Scientist: The target is a UrcA family protein from Sphingomonas, possibly a single domain of it: MLAAIVAAQFTIAVSAPAPGNLSEALYAASVDASGSRLCDRRTGARYAALFNRRYGARIRALTRYHESRYGPDPDFIITTSCRITLAPARELDRNHSRAMDRFDDTLRALERRFGPTDDIR

The starting nanobody, numbered sequentially along its chain, is: QVQLQESGGGLVQAGESLRLSCAASGGTSSIAAMGWFRQAPGKEREFVASIIVIWELTYAMDFVKGRFTISRDNSKNTLYLQMNSLKPEDTAVYYCAASDRMRNVRGADGFAYWGQGTQVTVSS

Predicted starting complex, target first:
Amino acid sequence: MLAAIVAAQFTIAVSAPAPGNLSEALYAASVDASGSRLCDRRTGARYAALFNRRYGARIRALTRYHESRYGPDPDFIITTSCRITLAPARELDRNHSRAMDRFDDTLRALERRFGPTDDIR
Amino acid sequence: QVQLQESGGGLVQAGESLRLSCAASGGTSSIAAMGWFRQAPGKEREFVASIIVIWELTYAMDFVKGRFTISRDNSKNTLYLQMNSLKPEDTAVYYCAASDRMRNVRGADGFAYWGQGTQVTVSS
């Protein structure tokens, strides 16, 4: 049956549309690792550079794939403000390392949920 | 509220370069996206390029790709537009824009805050 053969070749691409808002989930997951919660702009910019150097290409690839398949995500409002901290630089760096580790796990989960699958071949 | 101030415009010859700057101030912690638009006399305001701040994800019109580069200095909350190989057709007022939400980052309707503009004039 031609329809059955075609369905088998495209089963996951047709049968599993992405639920929810990837951009909102990805933004929420990015906030700590990107340094966006820090009012100290120099430290925040340094963490943002580290974050984007490590994850920027993967984030762009995932976002572009999702947009090409499902169109733009729904709007969301950013309500997070920065916080001032008096913590020593080593403590901030340690907290940032933990935030980067948490983001790594979350990005892998988002890539599995929203990224391309092998079934499309 | 977010305030934007452009600078770096001026008069140049065709083939030369300019670098525009846009300094953001006043409640900038929630800026999600920034962009550049331009408006030539008698024409509608036109999207040039934008950046999603947290991911450094950029968008640009095809007609400026390879000639214009958008970038941002996070430590200074300053957006840049490097414009190379300028043509008389690039003559316009260039506007900086910013948004506190994630929506249409390629259209003027996606941006809530606007600068006063800086004139770029390219003579042949």

Colleague: All the complexes we discuss are computer models, and the binding outcomes are predictions drawn from them rather than measurements.

Scientist: What does Arg103Val do in the binder's CDR3?

Colleague: It is predicted to weaken binding greatly. Arg103 rests against the target's Asp75, whereas the valine variant has no reliable placement on the target. A long, positive side chain probably suits that acidic loop better than a short, nonpolar one. The starting design stays.

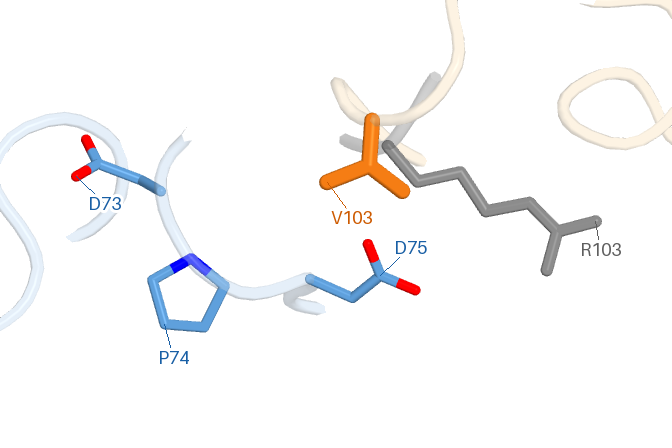
Arg103Val overlaid on the earlier pose near target Asp73, Pro74 and Asp75, with the old side chain gray, the new one orange and target residues blue. Dashes in these pictures mark polar contacts in a single prediction; the discussion ignores those that don't recur across predictions.

Scientist: How about Trp55Arg, in CDR2?

Colleague: That is predicted to be severely deleterious, so it is dropped. Trp55 lies against the target's helical residues Ser23, Leu26, Tyr27 and Ile59 and hydrogen-bonds to Ser30. With arginine, no convincing complex emerges. This largely hydrophobic patch seems to need the broad indole ring.

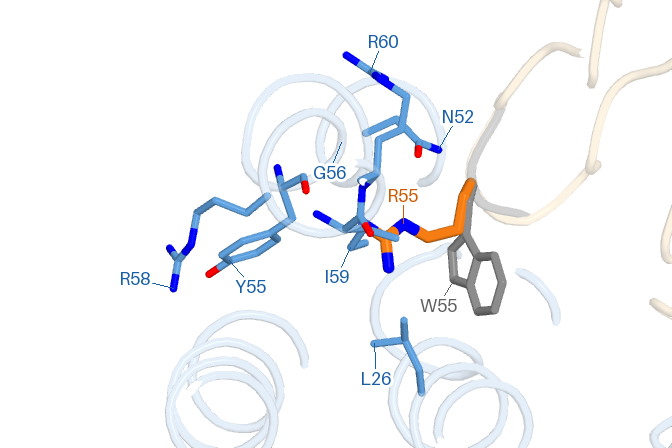
Trp55Arg overlaid on the earlier pose, near target Leu26, Asn52, Ile59 and Arg60.

Scientist: And Ile54Tyr, next door?

Colleague: It is predicted to diminish binding sharply. Ile54 nestles against the target's Tyr27, Ser30 and Ser34, and its backbone hydrogen-bonds to Asn52. The tyrosine variant's position is uncertain, perhaps because the ring is too large for that space. Isoleucine stays.

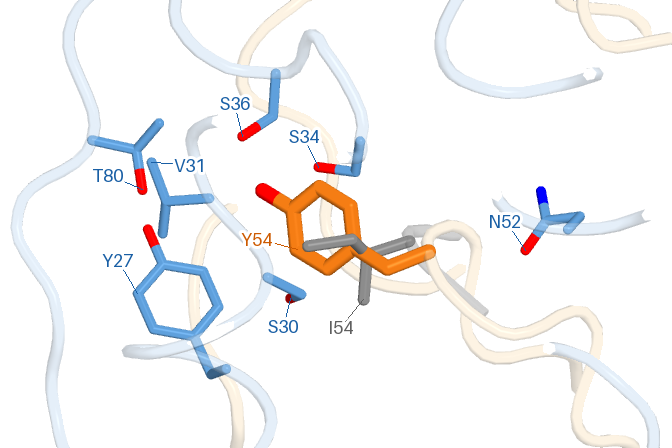
Ile54Tyr with target Tyr27, Ser30, Ser34 and Asn52.

Scientist: What happens with Ser29Phe, in CDR1?

Colleague: This change is predicted to strengthen binding. Serine touches the target's Cys82, while phenylalanine also reaches Arg41. The larger nonpolar surface probably buries more of the target, even though the binder's Arg72 now sits near the like-charged Arg41. This becomes the best design so far.

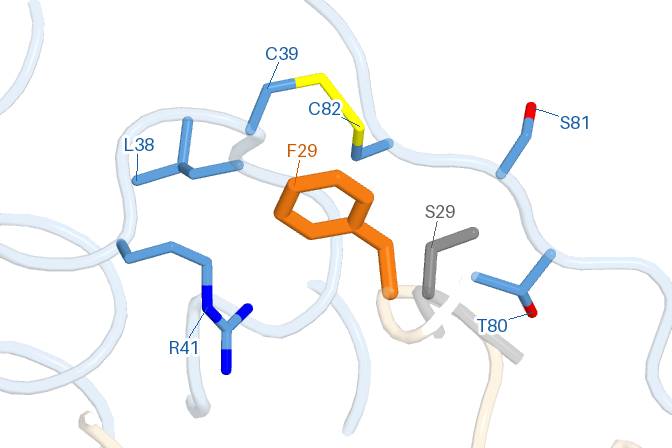
Ser29Phe with target Leu38, Cys39, Arg41 and Cys82.

Scientist: With Phe29 in place, what about Trp55Phe?

Colleague: It is predicted to be harmful. Phenylalanine keeps tryptophan's contacts with the target's Leu26 and Ile59, and a backbone hydrogen bond to Arg60, but loses Ser23, Tyr27 and the bond to Ser30. Its smaller ring has no NH donor, so aromatic character alone appears insufficient. Tryptophan remains.

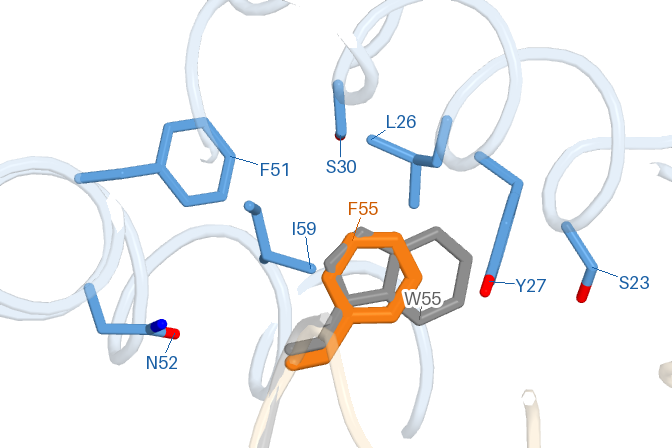
Trp55Phe with target Ser23, Leu26, Tyr27, Ser30 and Ile59.

Scientist: How does Ile54Glu fare?

Colleague: Binding is predicted to weaken drastically, and the change is discarded. Isoleucine's fit against the target's Tyr27, Ser30 and Ser34 gives way to a complex with no dependable arrangement. Burying a carboxylate where a hydrocarbon sat is probably costly.

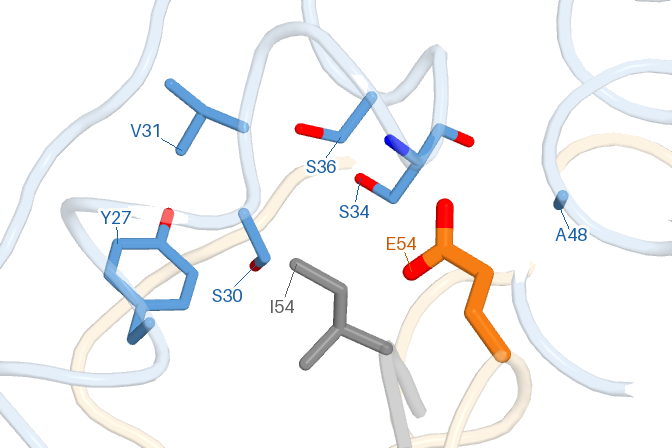
Ile54Glu with target Tyr27, Ser30, Val31 and Ser34.

Scientist: What does Tyr59Phe do in CDR2?

Colleague: It is predicted to diminish binding. Tyr59 hydrogen-bonds to the target's Glu67. Phenylalanine, lacking the hydroxyl, touches Met1 instead, and the binder's Leu57 loses contact with Thr63. The hydroxyl may help hold this stretch against the helix, so tyrosine is kept.

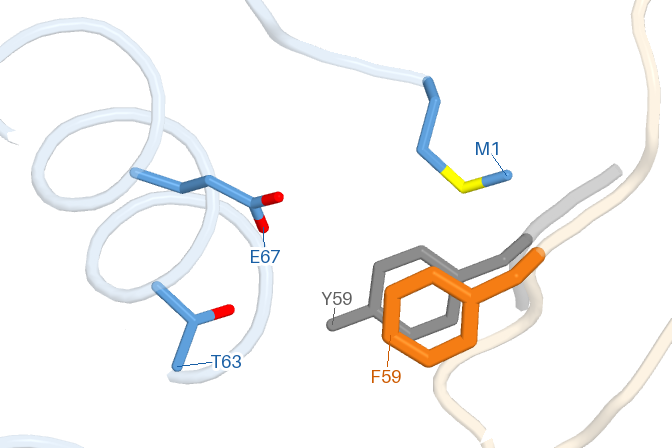
Tyr59Phe with target Met1, Thr63 and Glu67.

Scientist: And Phe29Leu?

Colleague: That one is predicted to be neutral. Leucine keeps the target's Cys82 but gives up Arg41, while the binder's Arg72 no longer crowds that positive charge. Those effects may cancel, and a sizeable aliphatic group seems to serve about as well as a ring. Phe29 stays.

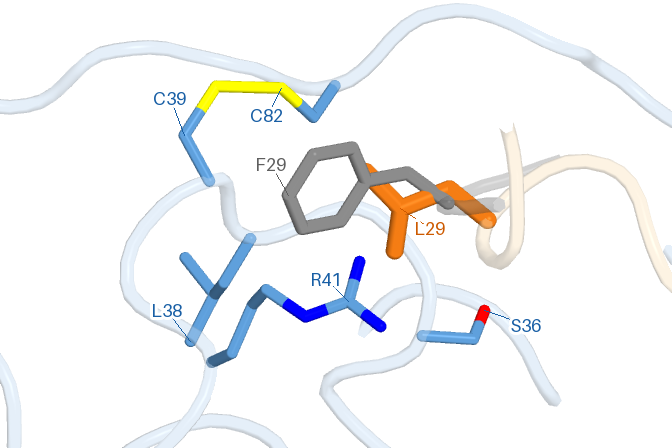
Phe29Leu with target Leu38, Cys39, Arg41 and Cys82.

Scientist: What comes of Leu57Gln, in CDR2?

Colleague: It is predicted to be deleterious and is set aside. Leu57 lies along the target's Arg60, Thr63 and Arg64. Glutamine keeps Arg60 and hydrogen-bonds to Thr63, but loses Arg64. The bonds from binder Tyr59 to Glu67 and binder Asn77 to Arg41 also disappear. The new polar contact apparently cannot replace leucine's fit.

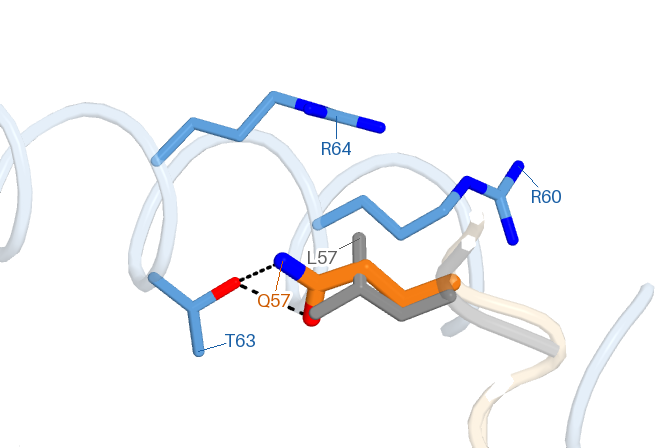
Leu57Gln with target Arg60, Thr63 and Arg64.

Scientist: What about Met102Pro, in CDR3?

Colleague: It is predicted to be harmless, with no gain either. Methionine touches the target's Phe76, and their backbones hydrogen-bond. Proline, which has no backbone NH, loses that bond but touches Tyr27 as well as Phe76, which may compensate. Farther away, the binder's Phe29 leaves Cys82, and its Arg72 and Asn77 part from Arg41. Methionine is retained.

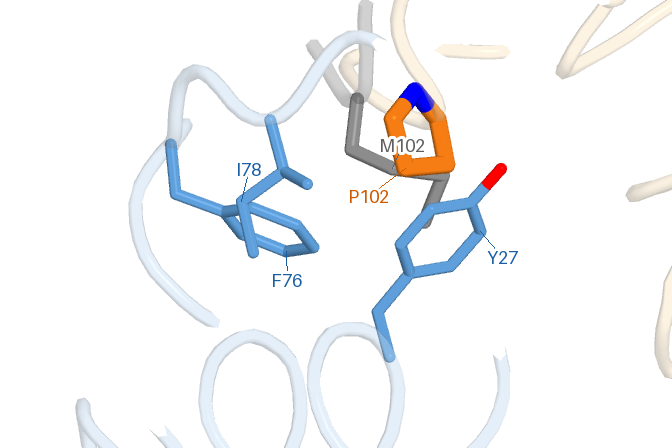
Met102Pro with target Tyr27, Phe76 and Ile78.

Scientist: How does this round go, with Ile54Asn?

Colleague: The change is predicted to be very harmful. Asparagine hydrogen-bonds to the target's Ser30 but loses isoleucine's packing and the backbone bond to Asn52. The binder shifts, pulling its Trp55 from Ser23 and Ser30 and its Phe29 from Cys82. Ile54, which stays, seems to help seat the whole nanobody.

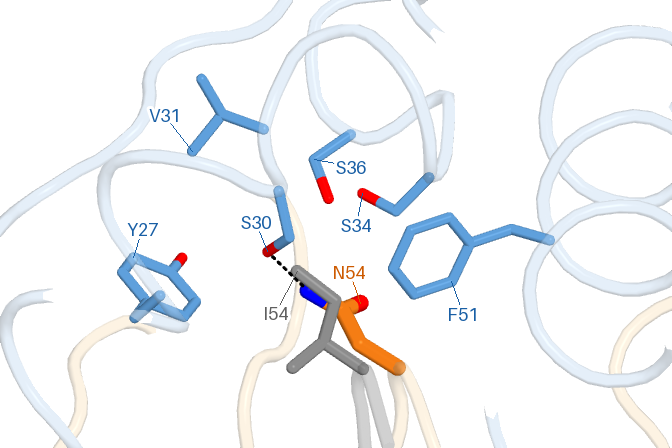
Ile54Asn with target Tyr27, Ser30, Ser34 and Ser36.

Scientist: And Phe29Gly?

Colleague: It is predicted to weaken binding. Phenylalanine's contacts with the target's Arg41 and Cys82 vanish, and glycine makes no lasting contact. The binder's Arg72 again moves clear of Arg41, but that relief is apparently not enough without nonpolar bulk here. Phenylalanine is kept.

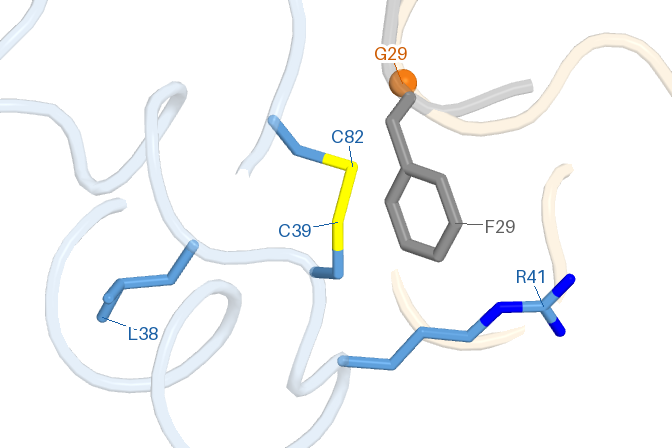
Phe29Gly with target Leu38, Cys39, Arg41 and Cys82.

Scientist: What does Ile54Gln do?

Colleague: It is predicted to diminish binding, though less than the earlier changes there. Glutamine preserves contact with the target's Tyr27 and the backbone bond to Asn52, but trades packing against Ser30 and Ser34 for hydrogen bonds to Ser30 and Ser36. The binder's Arg101 gains contact with Asp75, while Trp55 loses its own bond to Ser30. Isoleucine's compact hydrophobic shape still seems the better fit, and it remains.

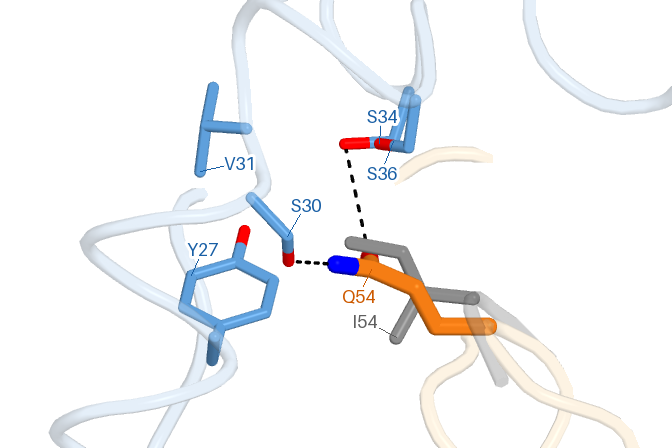
Ile54Gln with target Tyr27, Ser30, Ser34 and Ser36.

Scientist: How about Trp55Leu?

Colleague: That is predicted to be strongly deleterious and is not adopted. Tryptophan spans the target's Ser23, Leu26, Tyr27 and Ile59, whereas the leucine variant finds no trustworthy binding position. Taken with arginine and phenylalanine, this suggests a need for a large, flat ring, beyond simple hydrophobicity.

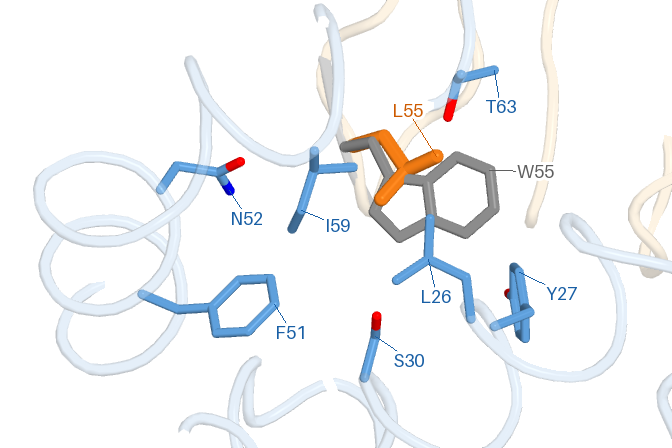
Trp55Leu overlaid on the earlier pose, near target Leu26, Tyr27, Ser30 and Ile59.

Scientist: What happens with Thr58Glu, in CDR2?

Colleague: Its effect is predicted to be neutral. Thr58 hydrogen-bonds through its backbone to the target's Arg64. Glutamate only grazes that arginine and forms no salt bridge, while the binder's Arg72 moves away from Arg41. An opposite charge nearby does not guarantee a useful pairing. Threonine stays.

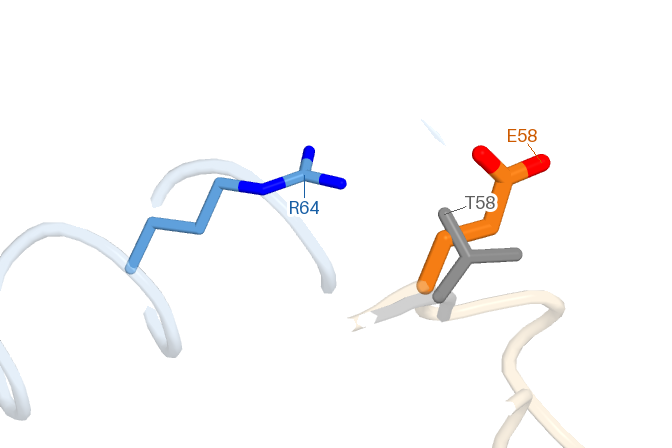
Thr58Glu with target Arg64.

Scientist: And Leu57Ile?

Colleague: It is predicted to be harmful, so leucine remains. Isoleucine holds the target's Arg60 but loses Thr63 and Arg64. The binder also loses the Trp55 backbone bond to Arg60, the Tyr59 bond to Glu67 and the Phe29 contact with Arg41. Since these isomers differ only in branching, shape probably matters as well as hydrophobicity.

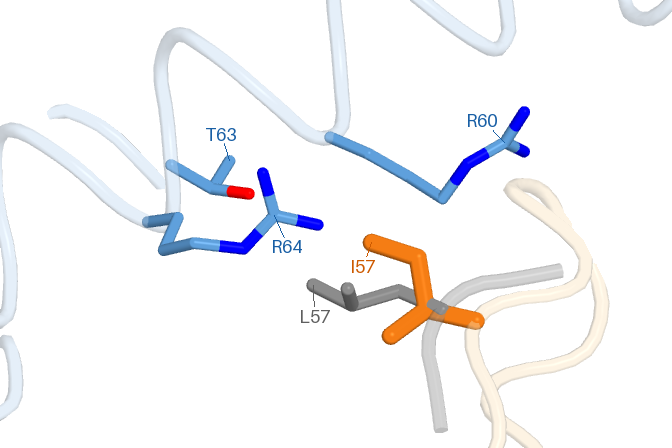
Leu57Ile with target Arg60, Thr63 and Arg64.

Scientist: What does Asp100Asn do in CDR3?

Colleague: It is predicted to boost binding, and it is carried forward. Aspartate only brushes the target's Ile78, whereas asparagine rests on Ile77 and pairs backbone to backbone with Ile78. The binder's Arg101 takes over the salt bridge to Asp75 from Arg103, and its Thr28 gains a hydrogen bond to Arg41. Removing a negative charge may let CDR3 settle closer to this acidic and hydrophobic loop.

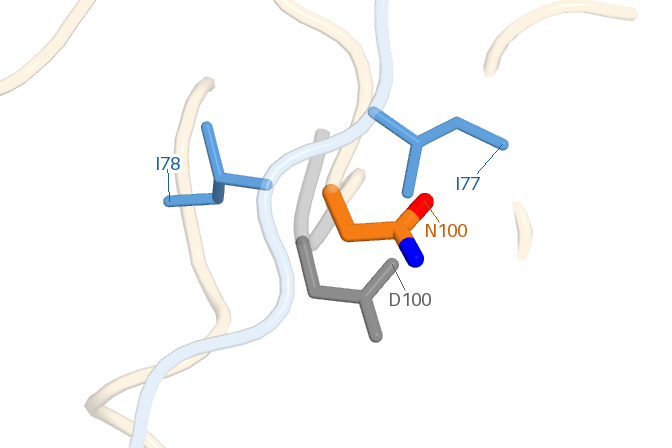
Asp100Asn with target Ile77 and Ile78.

Scientist: Which design is best overall?

Colleague: The one combining Ser29Phe and Asp100Asn. It is predicted to bind far more strongly than the start, with a confidently modeled interface: QVQLQESGGGLVQAGESLRLSCAASGGTFSIAAMGWFRQAPGKEREFVASIIVIWELTYAMDFVKGRFTISRDNSKNTLYLQMNSLKPEDTAVYYCAASNRMRNVRGADGFAYWGQGTQVTVSS

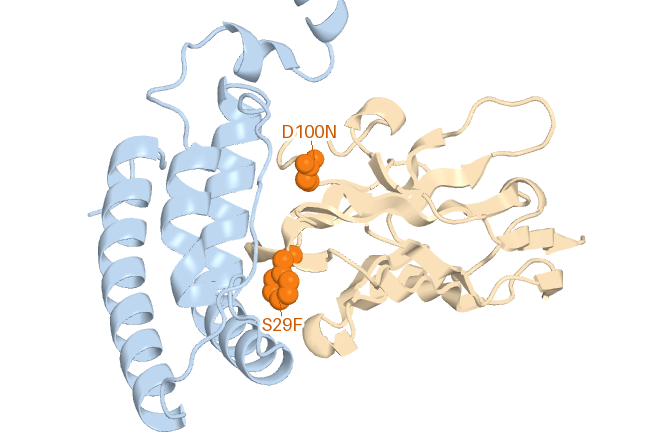
The whole final complex, with the target pale blue, the binder pale orange and the side chains that differ from the start as orange spheres.

Scientist: So what does this target want from a binder?

Colleague: Against its helices, the predictions favor a closely fitted CDR2. That means compact, hydrophobic Ile54 beside the target's Tyr27, broad Trp55 covering Leu26 and Ile59 while bonding to Ser30, Leu57 along Arg60, Thr63 and Arg64, and the Tyr59 hydroxyl reaching Glu67.

At binder position 29 they favor a bulky nonpolar residue, with phenylalanine ending up against the target's Leu38, Cys39 and Cys82. In CDR3 they favor uncharged Asn100, backbone pairing with the target's Phe76 and Ile78, and positive side chains: in the final model, Arg101 pairs with Asp75, and Arg103 and Arg106 pair with Glu67. Binder position 58 tolerates glutamate and 102 tolerates proline, without predicted gain.

The predictions argue against polar, charged or oversized residues at 54, replacing the indole at 55, altering leucine's shape at 57, removing the hydroxyl at 59, stripping the side chain from 29, keeping aspartate at 100, or trading the arginine at 103 for a short nonpolar residue.